# Reading an Antibody Interface, Edit by Edit

The target is a spore coat protein from an unclassified Tissierella, possibly one domain of it. The binder is an antibody Fv; H: marks its heavy chain and L: its light chain. Residues are numbered sequentially along each chain shown.

Target sequence: MSDRKTLAPHETIQLRELMSNSILGYKNINASLPMVENPELKSFLTNALNSKKASIEEMHNFVNNIDME

Starting design: VH: QVQLVQSGAEVKETGESLNISCKVSGNSFTNYFISWVRQMPGNGLEWMGRINPSSSLINYRPSFQGHVTISADKSTSTAYLQWRSLKASDTAMYYCAREDEIRIHSGIPSIAIDIWGQGTMVTVSS VL: EIVMTQSPLTLPVTPGAPASISCRSSQSLSLSDSISLLDWYLQKPGQSPQLLIYLYSNRFSGVPDRFSGSGSGTDFTLKISRVEAEDVGVYYCMQDLSLLDFGQGTRLEIK

All the structures here, and every gain, loss or tie, are computer estimates, not laboratory measurements.

In the starting model, the antibody sits on a mostly helical surface. CDR-H3 lies along target M19, S20, L24 and H60, with H:E99 forming a salt bridge to target K27. CDR-L1 covers Y26, I56, E57 and H60, while CDR-L3 reaches K27 and N30. The surface mixes greasy patches with charges of both signs. Each round below edits the best design so far, called the baseline.

## Round 1: H:I108L and L:S30L

H:I108, in CDR-H3, packs against target M19 and H60. L:S30, in CDR-L1, only grazes K53. The edits swap one greasy side chain for another of equal size, and a small polar one for a greasy one.

The variant scores level with the baseline, which stays. H:L108 keeps H60 but loses M19, and L:L30 still only grazes K53. The likely reason is that little changes in chemistry or contact.

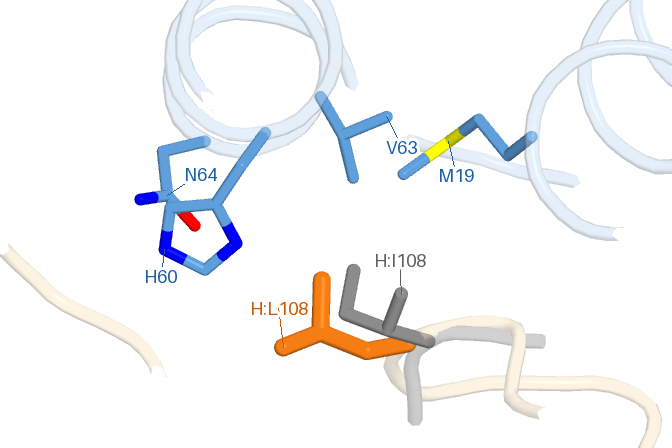
Close-up of H:I108L near target M19, H60, V63 and N64, with the old side chain gray, the new one orange and the target blue. Each close-up shows one of several predicted models, with close polar atoms joined by dashes; some don't hold up in repeat predictions, and the text doesn't count them.

## Round 2: H:N59F, L:L31D, L:S32D and L:I35Y

In CDR-H2, the backbone of H:N59 hydrogen-bonds to target A31. In CDR-L1, L:L31 packs on Y26 and I56, L:S32 on E57, and L:I35 on H60.

Together, the four edits are predicted to destabilize the complex, so the baseline stays. The model gives no trustworthy placement, so new contacts can't be read. One plausible factor is L:S32D, which would set a negative charge beside negatively charged E57, but no single edit can be blamed.

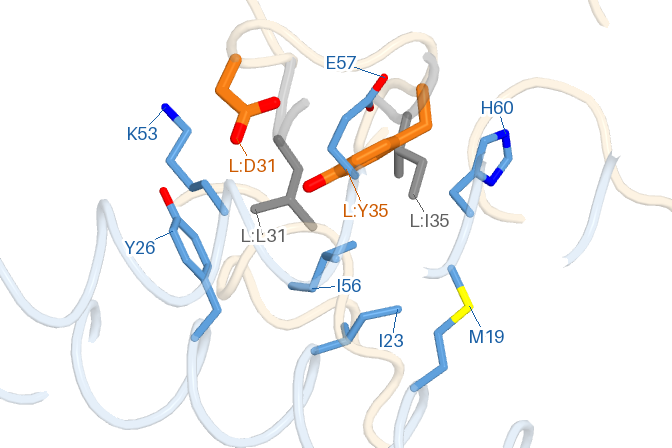
L:L31D and L:I35Y laid onto the earlier design's pose, near target Y26, I56 and H60.

## Round 3: H:F33S, H:S110Y, L:S30N and L:I35Y

H:F33 (CDR-H1) skims target N28 and A31, H:S110 (CDR-H3) skims S20 and I23, and L:S30 skims K53. L:I35 packs on H60.

This combination is expected to bind about as well as the baseline, which is kept. L:Y35 now packs on both I23 and H60, and the backbone of L:N30 hydrogen-bonds to K53. H:S33 and H:Y110 hold no steady contact, and the salt bridge from H:E99 to K27 disappears. New light-chain contacts may offset heavy-chain losses.

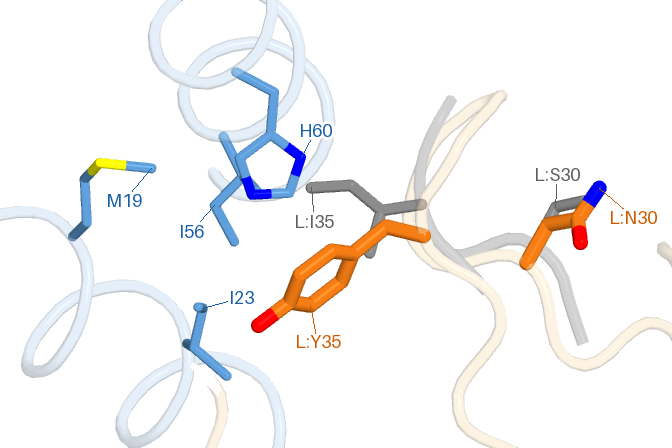
L:I35Y and L:S30N, with target M19, I23, I56 and H60.

## Round 4: H:R103A, H:P109W, L:S32A and L:D33S

Two of these residues sit near a like charge: H:R103 (CDR-H3) by target R16, and L:D33 (CDR-L1) by E57. H:P109 packs on R16 and M19, and L:S32 on E57.

No clear difference from the baseline is predicted, and the edits aren't carried forward. H:W109 spreads over L15, R16, M19 and M68. L:S33 hydrogen-bonds to E57, L:A32 still packs there, and H:A103 touches nothing steadily. Why broader contact and two fewer charge clashes bring no gain isn't explained by the contacts.

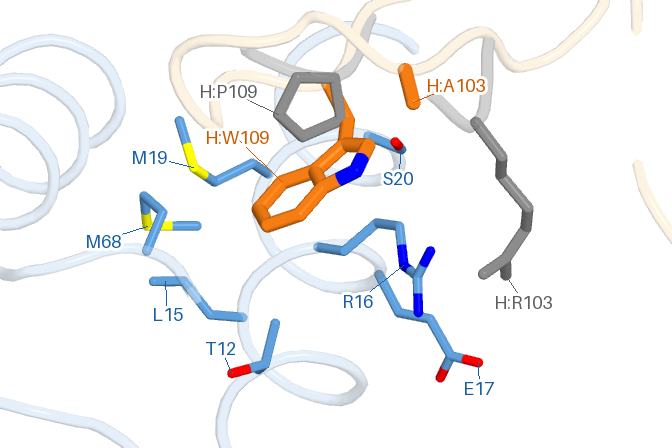
H:P109W and H:R103A around target L15, R16, M19 and M68.

## Round 5: H:I108L and H:I111N

H:I108 packs on target M19 and H60. Nearby in CDR-H3, H:I111 packs on L24, and its backbone hydrogen-bonds to K27.

The pair is a predicted tie with the baseline, which remains in place. H:L108 again keeps only H60. H:N111 gives up its packing on L24 but hydrogen-bonds to S20, while H:E101 loses its own hydrogen bond there. A polar contact seems to stand in for a greasy one, with no net profit.

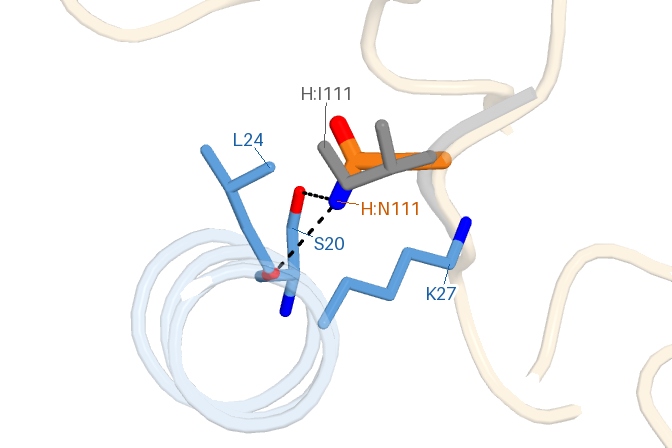
H:I111N beside target S20, L24 and K27.

## Round 6: H:N52H, H:S110K, H:I111N and L:I35L

H:N52 (CDR-H2) barely meets target N28, and H:S110 barely meets S20 and I23. H:I111 packs on L24 with a backbone hydrogen bond to K27, and L:I35 packs on H60.

Again the score is about even, and the baseline doesn't change. H:H52 and H:K110 find no steady partner, while H:N111 and L:L35 make only marginal contact. Elsewhere, L:S32 gains a hydrogen bond to H60 and H:E101 loses its contacts with S20. The gains and losses probably cancel.

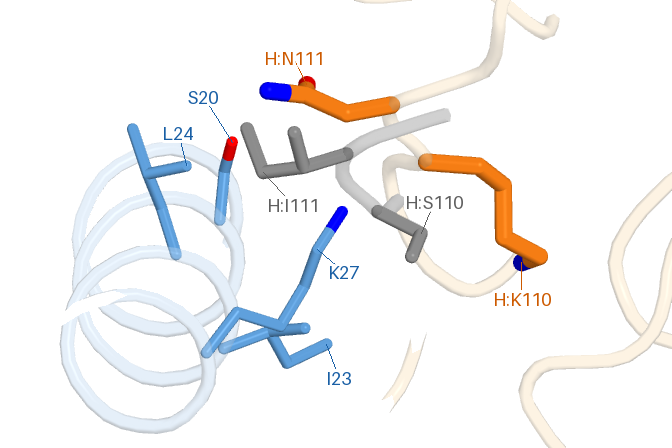
H:I111N and H:S110K near target S20, I23, L24 and K27.

## Round 7: H:Y32F, H:L57A, H:I108L and L:L55K

H:Y32 (CDR-H1) packs on target L24, H:L57 (CDR-H2) on M35, and H:I108 on M19 and H60. L:L55, in CDR-L2, has no steady contact.

The variant is expected to be a weaker binder, and the baseline stands. Its pose is too uncertain to show new contacts. H:I108L was neutral in Rounds 1 and 5, so it is an unlikely culprit alone. Cutting H:L57 down to alanine removes greasy surface and may contribute.

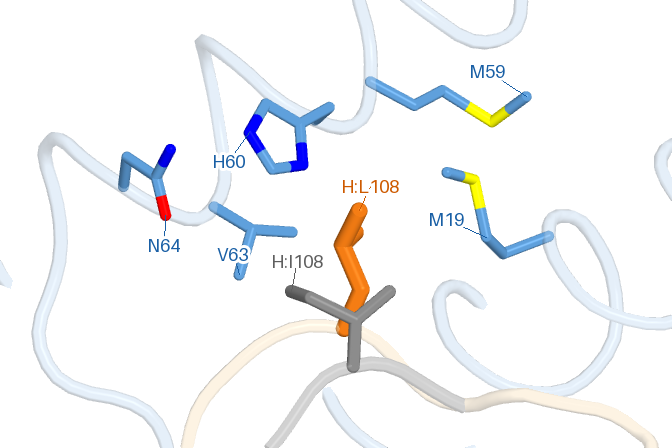
H:I108L with target M19, M59, H60, V63 and N64.

## Round 8: H:I108N, L:D33N, L:L55W and L:L97F

H:I108 packs on target M19 and H60, and L:D33 lies near like-charged E57. L:L55 is free of steady contact. L:L97, in CDR-L3, packs on Y26, and its backbone hydrogen-bonds to N30.

The result is indistinguishable from the baseline, which is retained. H:N108 hydrogen-bonds to H60 but loses M19. L:N33 hydrogen-bonds to E57, L:W55 reaches I23, and L:F97 repeats the old contacts. The neutral L:N33 plausibly suits E57 better than a second acid, yet the whole set shows no advantage.

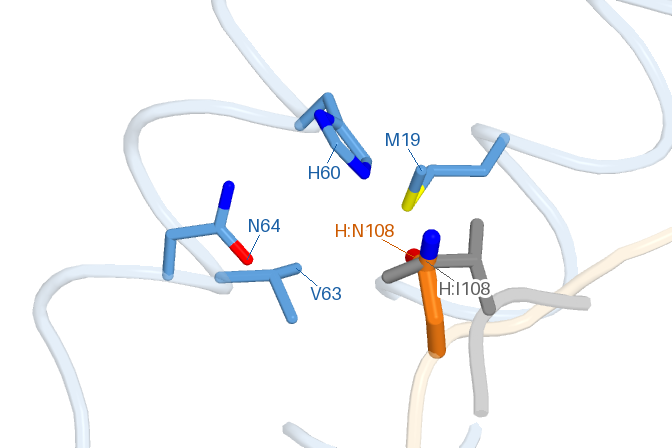
H:I108N near target M19, H60, V63 and N64.

## Round 9: H:E101G and H:I111F

H:E101, in CDR-H3, hydrogen-bonds to target S20 and packs on it. H:I111 packs on L24, with its backbone bonded to K27.

This pair scores below the baseline and is dropped. No dependable pose comes with it. Glycine has no side chain to reach S20, but earlier variants lost H:E101 contacts there without a penalty, so the cause stays open.

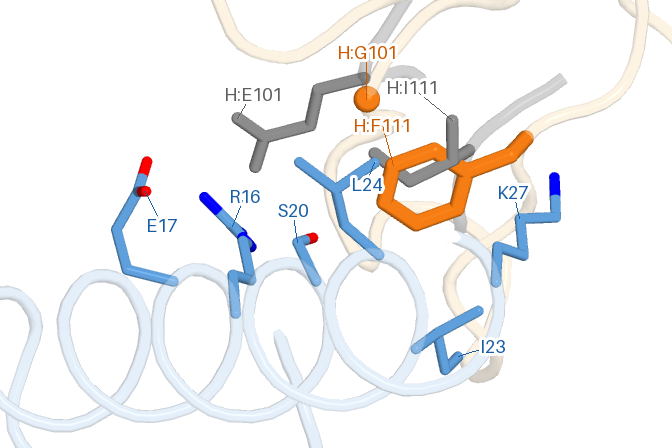
H:I111F and H:E101G, with target S20, L24 and K27 among the residues drawn.

## Round 10: H:I108F and L:L97S

H:I108 packs on target M19 and H60. L:L97 packs on Y26 and hydrogen-bonds to N30 through its backbone.

Here the edits are predicted to stabilize the complex, and both enter the new baseline. H:F108 packs on M19, I23, I56 and H60. L:S97 keeps the backbone bond to N30 and adds a side-chain one, while L:L37 now packs on Y26 and K27. The larger aromatic ring probably helps by covering more greasy surface, though the two edits aren't separated.

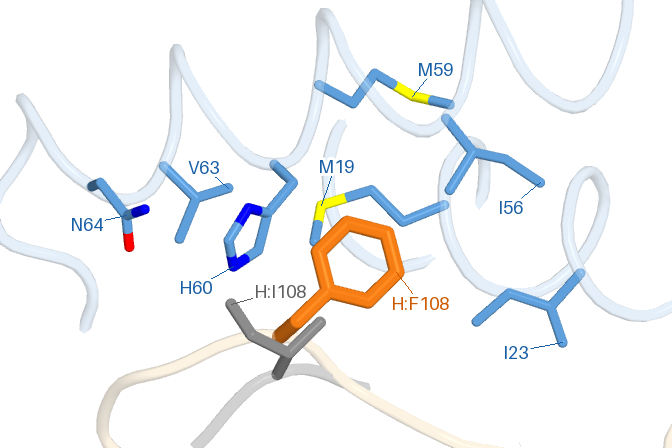
H:I108F among target M19, I23, I56 and H60.

## Round 11: H:F33M, L:L31D, L:S97G and L:S98F

H:F33 skims target L24 and N28, and L:L31 packs on Y26 and I56. L:S97 makes its two hydrogen bonds to N30, and the side chain of L:S98 bonds to N30's backbone.

The outcome is roughly a draw, so the Round 10 design remains the baseline. The antibody settles in a different pose. L:D31 forms a salt bridge with K53 and a hydrogen bond to Y26, H:M33 packs on L24, and L:F98 packs on L24, K27 and N28. L:G97 loses the bonds to N30. Opposite charges at K53 may help compensate for the lost contacts.

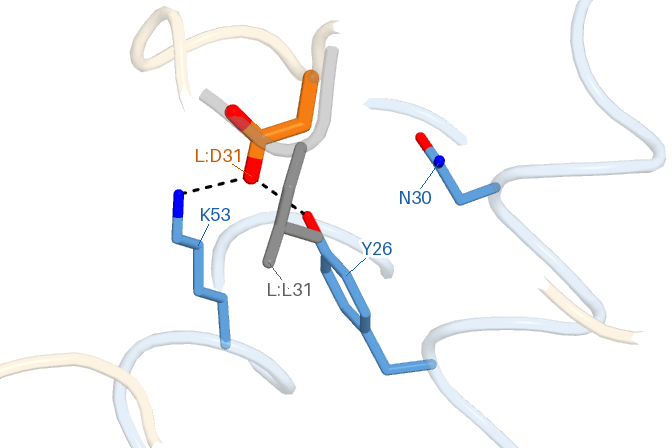
L:L31D near target Y26, N30 and K53, with the old binder laid onto the new pose.

## Round 12: H:S106F, H:P109R, L:D33K and L:L100E

H:S106 (CDR-H3) and L:L100 (CDR-L3) have no steady contact. H:P109 packs on target M19. The backbone of L:D33 bonds to E57, but its negative side chain sits near that acid.

The variant scores above the baseline and replaces it, with all four edits carried forward. The pose shifts. H:F106 packs on H60, V63 and M68, and H:R109 forms a salt bridge with E17. L:K33 and L:E100 have no steady contact. Opposite charges at E17 and new greasy contact are likely contributors, but their shares can't be told apart.

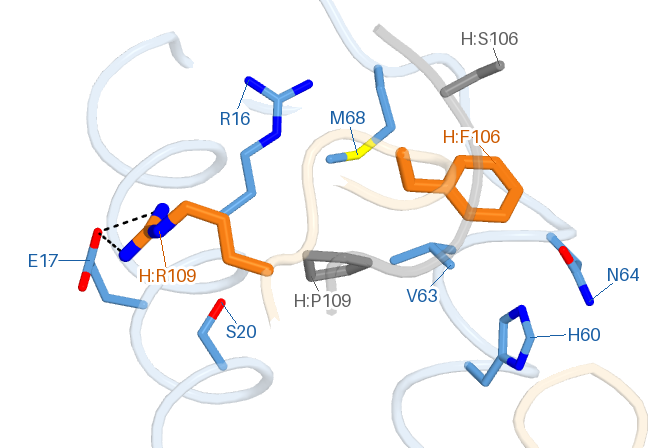
H:P109R and H:S106F near target E17, S20, H60, V63 and M68.

## Round 13: H:Y32F, H:F108L, L:S30R and L:S97Y

H:Y32 lightly touches target L24, while H:F108 packs on R16, M19 and V63. The backbone of L:S30 bonds to K53, and L:S97 bonds to N30.

A large predicted loss of binding follows, and the baseline is kept. There is no reliable pose to inspect. Replacing the aromatic ring of H:F108 with a smaller side chain may cost contact, but three other edits change at once.

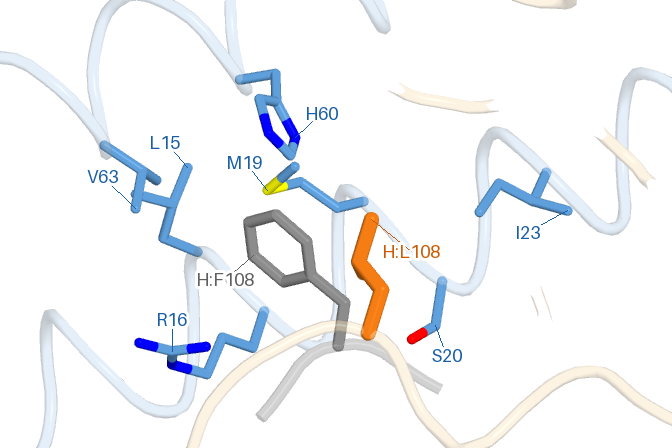
H:F108L, with target L15, R16, M19, H60 and V63 among the residues drawn.

## Round 14: H:G107W, H:F108W, L:S32N and L:S97F

H:G107 (CDR-H3) just brushes target R16, next to H:F108 on R16, M19 and V63. L:S32 packs on E57 and hydrogen-bonds to H60, and L:S97 bonds to N30.

The set is predicted to destabilize the complex severely, leaving the baseline as it was. The new arrangement can't be trusted in detail. Two neighboring tryptophans, one replacing glycine, add much bulk and may crowd the site.

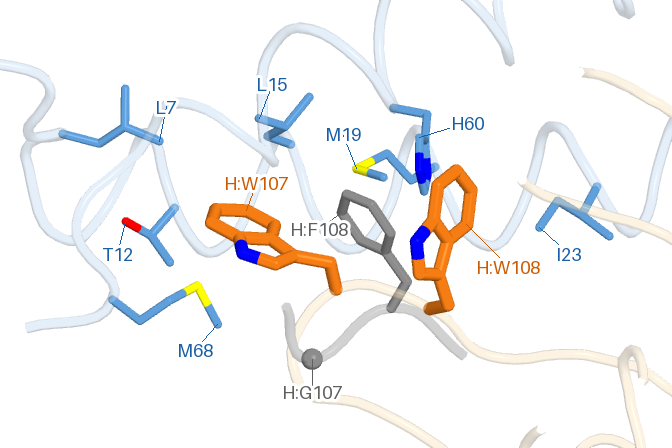
H:G107W and H:F108W near target T12, L15, M19, H60 and M68.

## Round 15: H:R109T and L:L31N

H:R109 holds a salt bridge with target E17, and its backbone bonds to S20. L:L31 packs on I23, Y26 and I56.

This variant is expected to be a far weaker binder, and the baseline holds. With no confident model, the new contacts are unknown. Threonine lacks the charge that pairs with E17, and asparagine is a poorer match for a greasy pocket. Either change, or both, could matter.

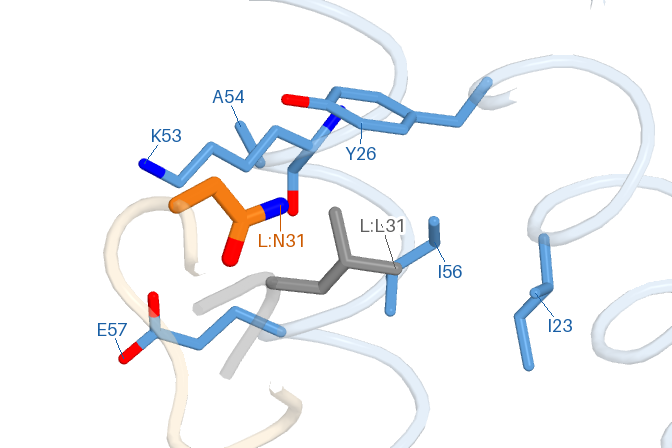
L:L31N laid onto the earlier design's pose, near target I23, Y26, K53 and I56.

## Round 16: H:H105N, H:G107I, L:S30K and L:I35M

H:H105 (CDR-H3) hydrogen-bonds to target H60, and H:G107 brushes R16. The backbone of L:S30 bonds to K53, and L:I35 lightly touches M19, I23 and I56.

The combination is expected to be a stronger binder and becomes the new baseline. H:I107 packs on T12, L15 and V63, with a backbone bond to R16. L:M35 packs on H60, L:K30 keeps its backbone bond, and H:N105 has no steady contact. Filling a greasy patch where glycine offered no side chain is a likely help, though the other edits may share in it.

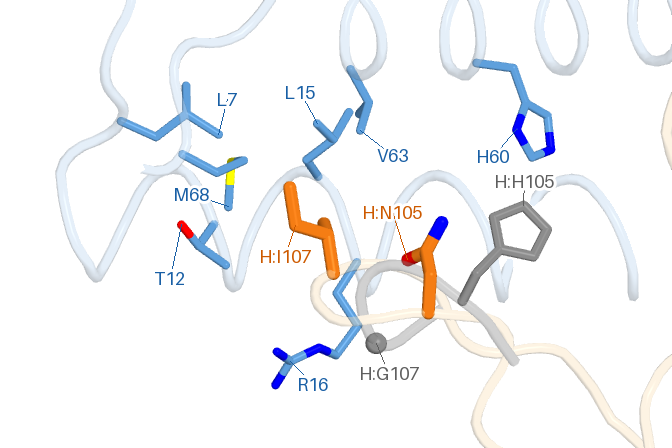
H:G107I and H:H105N near target T12, L15, R16, H60 and V63.

## The final design

The Round 16 design is the overall best, and it scores far above the start. Confidence in its predicted interface is moderate.

Final design: VH: QVQLVQSGAEVKETGESLNISCKVSGNSFTNYFISWVRQMPGNGLEWMGRINPSSSLINYRPSFQGHVTISADKSTSTAYLQWRSLKASDTAMYYCAREDEIRINFIFRSIAIDIWGQGTMVTVSS VL: EIVMTQSPLTLPVTPGAPASISCRSSQSLKLSKSMSLLDWYLQKPGQSPQLLIYLYSNRFSGVPDRFSGSGSGTDFTLKISRVEAEDVGVYYCMQDSSLEDFGQGTRLEIK

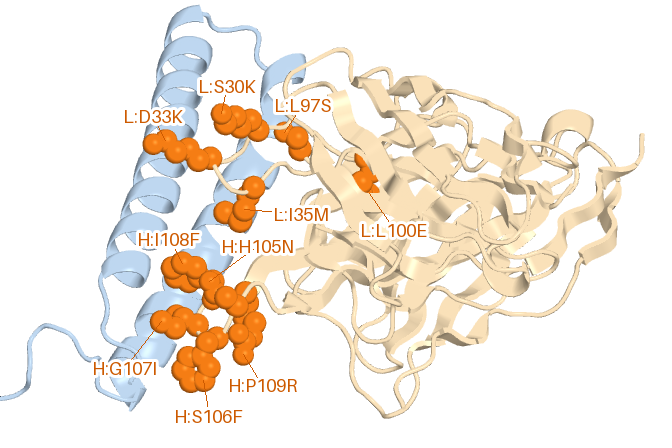
The whole final complex, target pale blue and binder pale orange, with side chains that differ from the start shown as orange spheres.

## What this target wants from a binder

The predictions favor a greasy CDR-H3 ridge against target L15, M19, H60 and V63. At H:108, phenylalanine appears in the winning designs; leucine and asparagine only tie in the early rounds, and later changes to leucine or tryptophan come with large losses, always alongside other edits. At H:107, isoleucine appears in a gain and tryptophan in a loss, which suggests moderate greasy bulk. H:F106 adds contact with M68.

At H:109, arginine is favored over threonine, though L:L31 changed in the same round. Its salt bridge with E17 isn't among the final contacts, so that explanation remains tentative.

On the light chain, L:L31 suits the pocket of I23, Y26 and I56; polar or charged replacements never improve the prediction. L:S97 favors a small polar side chain that can bond to N30, since glycine ties and bulky aromatics appear in large losses from the later baselines. Position L:35 accepts several greasy or aromatic side chains, with methionine in the final design. Near E57, it seems sensible to avoid extra negative charge, though removing L:D33's charge brought no gain in Rounds 4 and 8.

Finally, the models keep H:E99 and L:D96 paired with K27. Neither was edited, so their value is inferred from opposite charges, not tested.